# A minibinder for a Sphingopyxis solute-binding protein

The target is a family 3 extracellular solute-binding protein from an unclassified Sphingopyxis, or possibly one domain of it.

Target sequence: MYRPCFRRWITAALIALPLAGCDALPKDPDGTLTAIEARGEIRVAATAPLPPEALRLLDRLQKRTHAISRVETGELEPLLARLDEGGVDLVVAPFRKGTLLETAAALSPPLATSGQGEKAIEWRAAMKNGENRWISVVEASTRDGGDPQ

Starting binder: SEEERREKFLERFIGYVYRYVRKVYRSSRSREEAFRKLKRKYKDASDERIDELLDYVEEAERSGDYNPKDVIRRMRRIVEDYLKEEFEFNKKNQ

Modelled complex:
Amino acid sequence: MYRPCFRRWITAALIALPLAGCDALPKDPDGTLTAIEARGEIRVAATAPLPPEALRLLDRLQKRTHAISRVETGELEPLLARLDEGGVDLVVAPFRKGTLLETAAALSPPLATSGQGEKAIEWRAAMKNGENRWISVVEASTRDGGDPQ
Amino acid sequence: SEEERREKFLERFIGYVYRYVRKVYRSSRSREEAFRKLKRKYKDASDERIDELLDYVEEAERSGDYNPKDVIRRMRRIVEDYLKEEFEFNKKNQ
């Protein structure tokens, strides 16, 4: 009974699909990547001096977006609230390993880890949820040998 | 204002947590499987905190009574306590 062949028998794809009259629901509701590219500036906030790995991420982001990073400092809570409103593009901070904040913001893979075991801290970049194009660019820029375009 | 911005963020964050925990609960064959999935994702959260999140979601799913405002109100304390820990952790590691 667990066969997908029923679905194959029904594939009469003669009808163009109803989404012709309907744009997809908003993806990238703030247009973060487009705004960065137009502004020529990445609004970065950090809660402590950036480790070398975070500086390398910013360098790759500058090359990919043709924008210059501007870094300010602040406390994590108000910075995450600004991120959620679209007032900054990226928040770089240390987090506890396995933080629940992964649910409230898109977090990059760990850029740097210090400490050991369950007390390890992970430096990560936070992005507003739903800004999928910007998230993709940031994630691609965390990889070694990332493609510059 | 800054306080209004903080409140909006908190309400959105609570909603994200609820929807994620519900998604894991619904996609799992048992509460034990859901617990293991949540512990893998939120390794820093205590077992008690994961159980509290699951208790609420499980109750809401079994009762059939769902009110988004009730979700936010009841989960707020749990989520606020966790966020306070994360923000204090960050301050100590500046």

Every structure and outcome here is a computational prediction, and none has been tested experimentally.

## Helix 1 and the end of helix 4

The first variant is F9R, in the binder's helix 1, where F9 lies against the target's L80, A81, D84 and A104. It scores below the parent, the starting design. Arginine forms a salt bridge with target E85 but retains only A81 of the old packing partners, and binder R5 loses its packing too. Charge seems a poor substitute for a ring on this largely nonpolar patch.

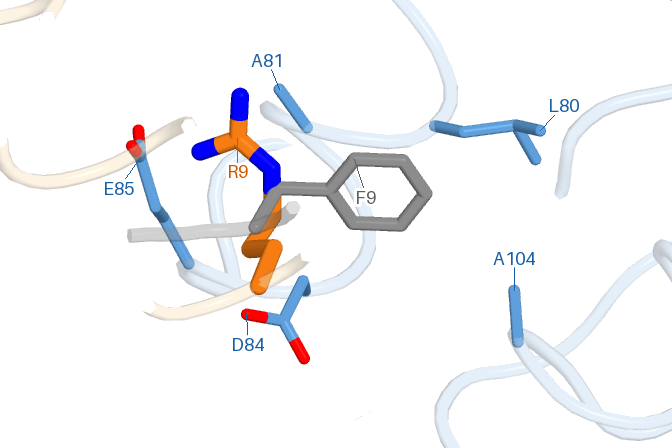
F9R near target L80, A81, D84, E85 and A104, with the old side chain gray, the new one orange and target residues blue. Each close-up shows one of several predicted models, with close polar atoms joined by dashes; a bond that most other predictions lack is treated as absent in the text.

F9Y adds a hydroxyl to the same ring. This variant underperforms the parent in silico. Tyrosine keeps target L80, A81 and D84 but not A104, and binder F13 slips off target T103. The hydroxyl may be awkward to accommodate here.

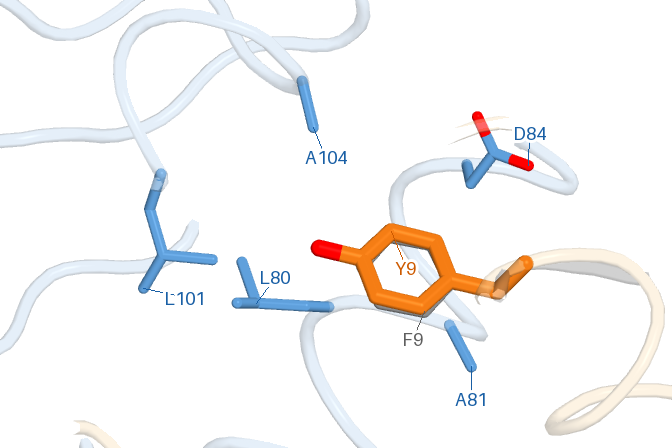
F9Y beside target L80, A81, D84, L101 and A104.

At the end of helix 4, N93D puts a charge on a residue that rests against the target's I121. By the model, the variant is less likely to bind. Aspartate only grazes I121, perhaps because a carboxylate is more costly than an amide to pull out of water.

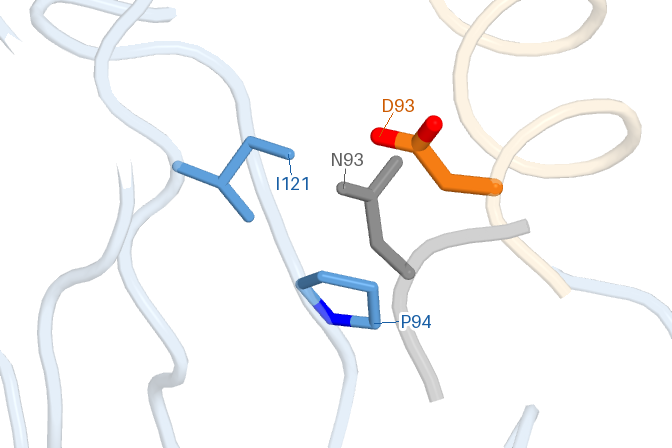
N93D with target P94 and I121.

F9I exchanges the ring on target L80, A81, D84 and A104 for a branched aliphatic side chain. The result is a poorer predicted binder. Isoleucine reaches only A81 and D84, and new contacts elsewhere do not compensate. The patch appears to need reach and shape as well as hydrophobicity.

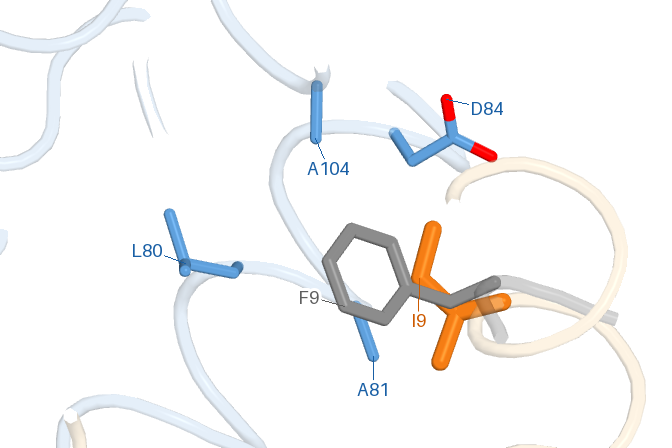
F9I facing target L80, A81, D84 and A104.

## Around the target's R96 and L100

Y42L alters the loop after the binder's helix 2, where Y42 packs against target L100 and hydrogen-bonds to T103. The variant scores level with the parent, which is kept. Leucine still meets L100, the hydrogen bond goes, and binder Y20 replaces F13 against T103. That bond looks dispensable.

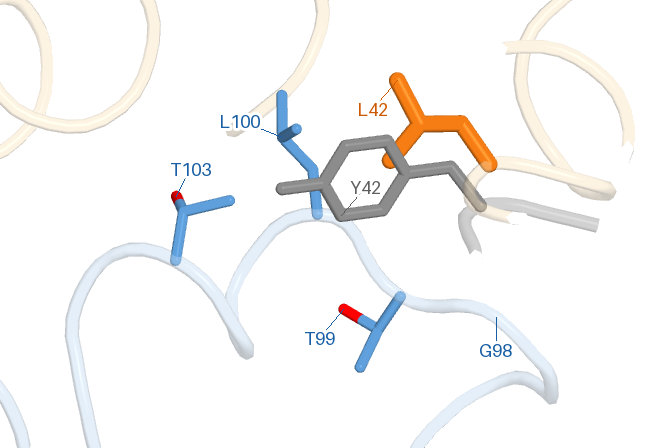
Y42L near target G98, T99, L100 and T103.

The next variant combines F13Y in helix 1 with L83F in helix 4. F13 covers target L100, L101, T103 and A104, while L83 touches L101. Together they underperform the parent in silico. Y13 hydrogen-bonds to the L100 backbone and F83 stays on L101, but binder Y82 loses its own bond to that backbone, and binder D44 its salt bridge to target R96. The bulkier pair may disturb an already close fit, though neither can be blamed individually.

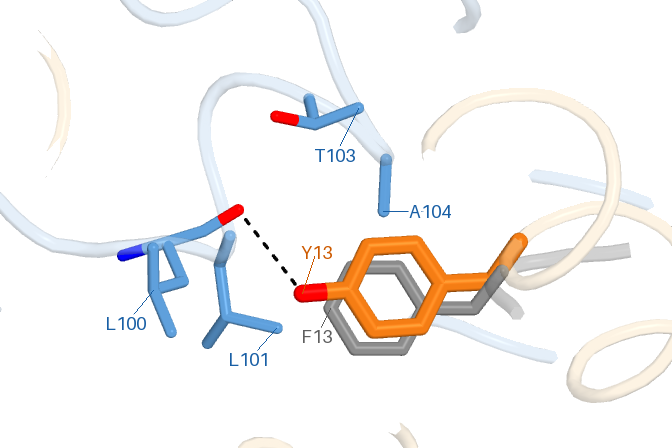
F13Y among target L100, L101, T103 and A104.

L83R and F89Y both fall in helix 4, with L83 against target L101 and F89 against F95, R96 and I121. This pair scores below the parent. R83 leaves L101 to pair with target E77, which loses its salt bridge to binder R6. Y89 bonds to the target's K119 backbone but gives up F95. Each trades nonpolar packing for a polar contact, and either could be responsible.

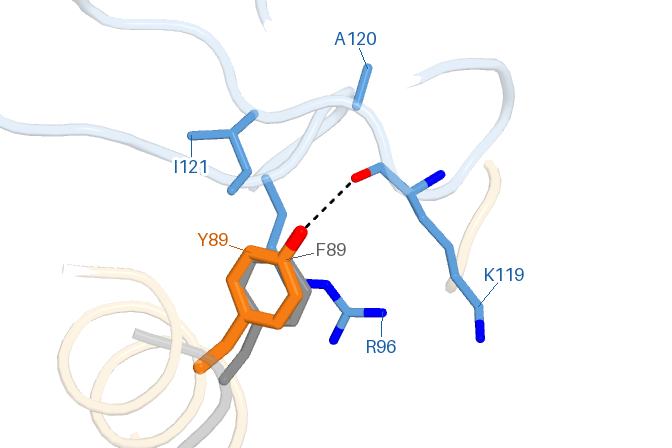
F89Y with target R96, K119, A120 and I121, the old binder laid onto the new pose.

Y42F removes the hydroxyl from the loop residue that contacts target L100 and T103. It is a better predicted binder and becomes the parent. F42 stays on L100, binder Y20 and K41 join it there, and K41 hydrogen-bonds to the target's G98 backbone. Since leucine also drops the hydroxyl but brings no gain, a plain aromatic ring probably suits the packing around L100 best.

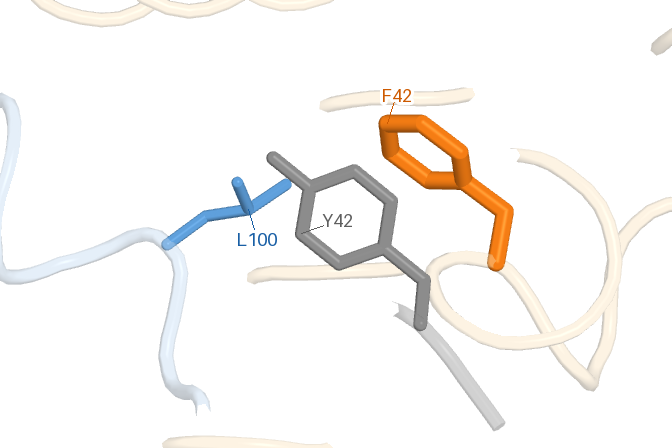
Y42F against target L100, the old binder laid onto the new pose.

## Position 9 and the binder's loop

F9Y is now made on the F42 parent, where F9 still contacts target L80, A81, D84 and A104. The model rates it less likely to bind. Tyrosine again misses A104, and binder Y20 and K41 come off target L100. Regained salt bridges to target E102 and R96 apparently cannot offset the changes.

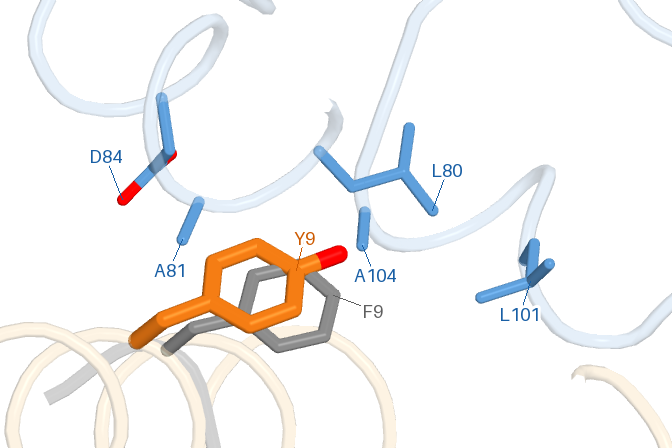
F9Y in the F42 background, with target L80, A81, D84, L101 and A104.

F9L offers that same patch a leucine. This variant scores far below the parent. Leucine keeps target L80, A81 and D84 and loses A104, much as tyrosine does, so the contacts alone do not explain the size of the drop. The ring's broad, flat face may be what is missing.

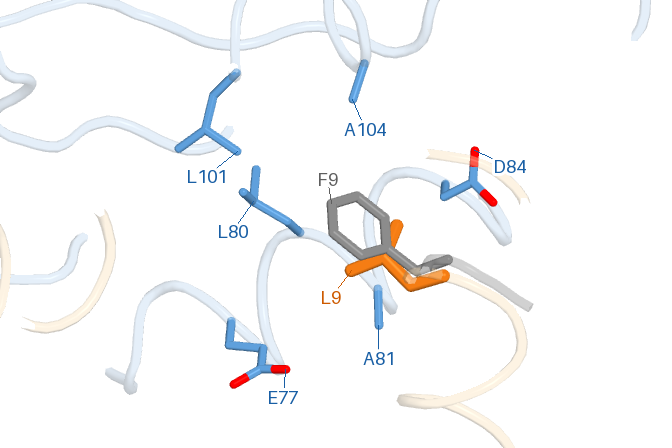
F9L amid target E77, L80, A81, D84, L101 and A104.

D44G strips the side chain from a binder loop residue that paired with target R96 at the start but has no stable contact in this parent. It outperforms the parent in silico and is carried forward. Glycine makes no lasting contact either, leaving the gain unexplained by the interface. Its backbone freedom might ease the loop.

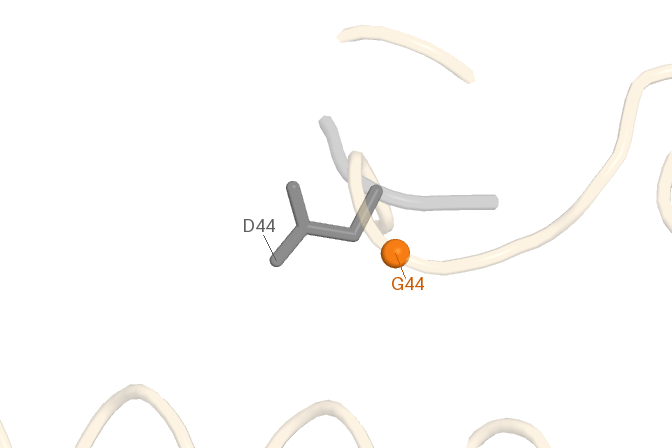
D44G, with no target residue close enough to be drawn.

With F42 and G44 in place, F9Y again replaces the ring on target L80, A81, D84 and A104. The variant is a poorer predicted binder. This time tyrosine retains all those partners, so losing A104 cannot be the whole reason for its cost. Placing the hydroxyl against the patch may carry a penalty of its own.

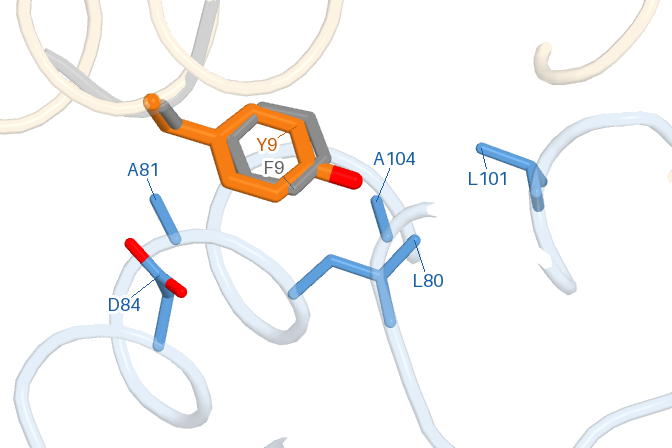
F9Y in the F42 and G44 background, with target L80, A81, D84, L101 and A104.

## Helices 1 and 3

The next variant couples F9Y, on that same target patch, with R49L in helix 3, where R49 has no persistent target contact. It scores above the parent, and both replacements are carried forward. Y9 sits on target L80, A81 and D84, while L49 just brushes L100. Binder R12 gains a salt bridge to target E85, and binder Y16 packs against and hydrogen-bonds to D84.

Because F9Y alone scores below the same parent, the gain points to R49L, at least alongside Y9. Leucine may firm up the binder's own packing near target L100. R49L is not tested with F9.

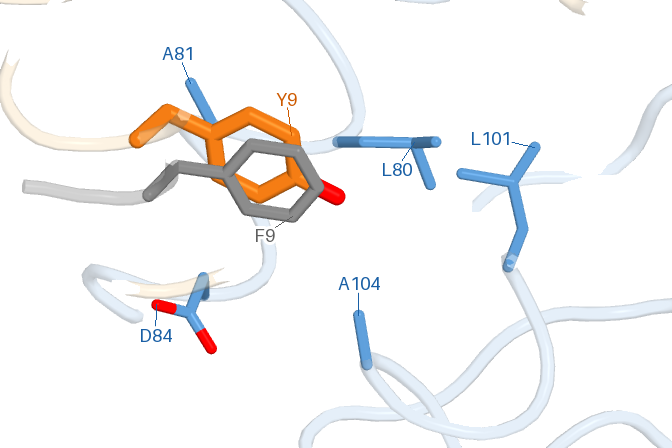
F9Y in the variant also carrying R49L, with target L80, A81, D84, L101 and A104.

R5Y and Y9L change successive turns of helix 1. R5 touches target A81 and pairs with E85, and Y9 covers L80, A81 and D84. By the model, this variant is far less likely to bind than the parent. Y5 keeps A81 but cannot form the salt bridge, L9 swaps D84 for target E77, and binder Y16 stops packing on D84. Losing a charge pair and a ring together plausibly loosens the helix's hold.

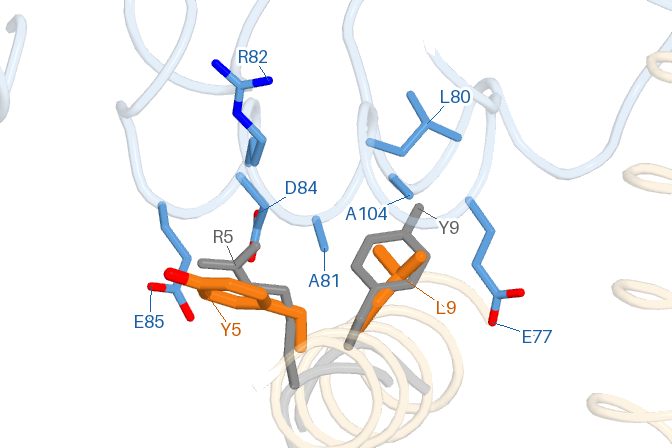
Y9L and R5Y along target E77, L80, A81, R82, D84, E85 and A104.

Y9L is next paired with L49W, replacing the ring on target L80, A81 and D84 and the leucine that skims L100. The combination underperforms the parent by a wide margin in silico. W49 does pack against L100, but the binder shifts on the target. L9 keeps only L80 and A81, binder R12 loses target E85, and binder Y16 no longer packs on D84. Tryptophan may be too bulky to fit without moving helix 1.

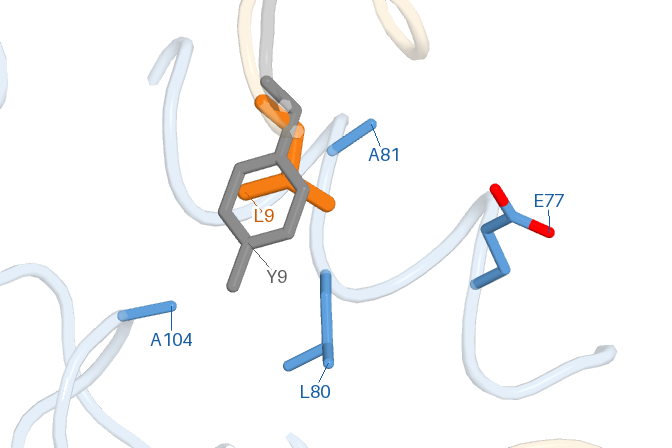
Y9L with target E77, L80, A81 and A104, the old binder laid onto the new pose.

Y9L by itself changes only the residue on target L80, A81 and D84. It scores below the parent. Leucine retains those contacts, but binder R12 loses target E85 and binder Y16 loses both its packing and hydrogen bond to D84. The ring probably helps seat the neighboring turns. The larger drops in the two preceding variants suggest that R5Y and L49W each add a cost alongside L9.

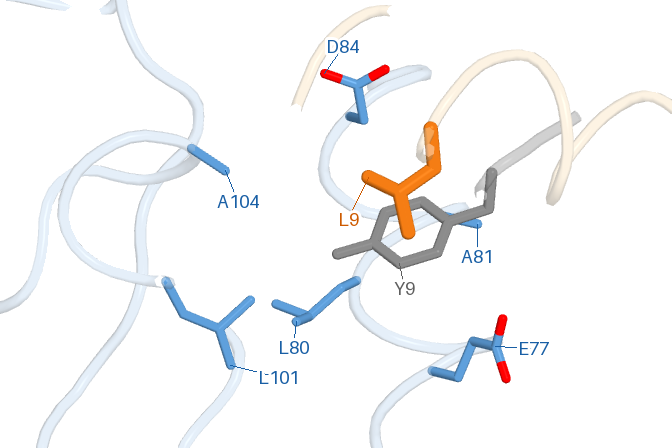
Y9L beside target E77, L80, A81, D84, L101 and A104.

## What this target wants

The best design carries F9Y, Y42F, D44G and R49L. It is a far better predicted binder than the start, with a confidently modelled interface.

Final binder: SEEERREKYLERFIGYVYRYVRKVYRSSRSREEAFRKLKRKFKGASDELIDELLDYVEEAERSGDYNPKDVIRRMRRIVEDYLKEEFEFNKKNQ

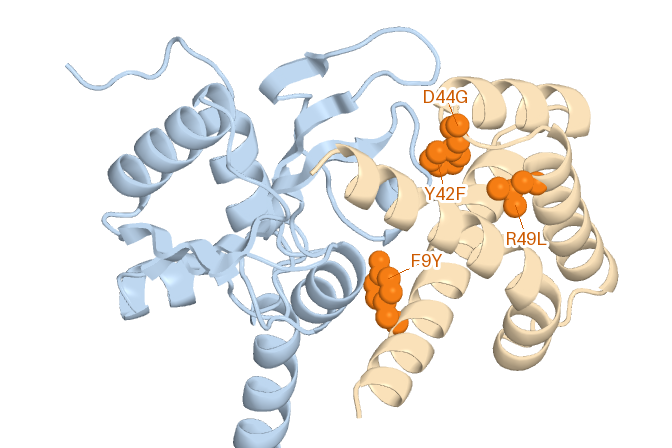
The final complex, with the target pale blue, the binder pale orange and side chains that differ from the start as orange spheres.

The predictions favor an aromatic ring at binder position 9, over target L80, A81 and D84. Phenylalanine outperforms tyrosine in every direct comparison, although the best design has tyrosine. Around target L100 they favor phenylalanine at binder position 42 and leucine at 49, with glycine at 44 in the loop.

The rest of the modelled interface rests on retained residues, mostly not tested singly. Binder F13 covers target L100, L101 and A104, and the binder's R5, R6 and R12 meet the target's acidic E85, E77 and D84, with binder Y16 also bonding to D84. In helix 4, Y82 bonds to the target's L100 backbone, E86 pairs with R96, and N90 bonds to T47. Binder F87 packs against target L76, while F89 and N93 rest on I121.

The predictions argue against arginine or aliphatic residues at binder position 9, aspartate at 93 and, more tentatively, tyrosine at 5 or tryptophan at 49. They also discourage giving up nonpolar packing merely to gain a salt bridge or hydrogen bond.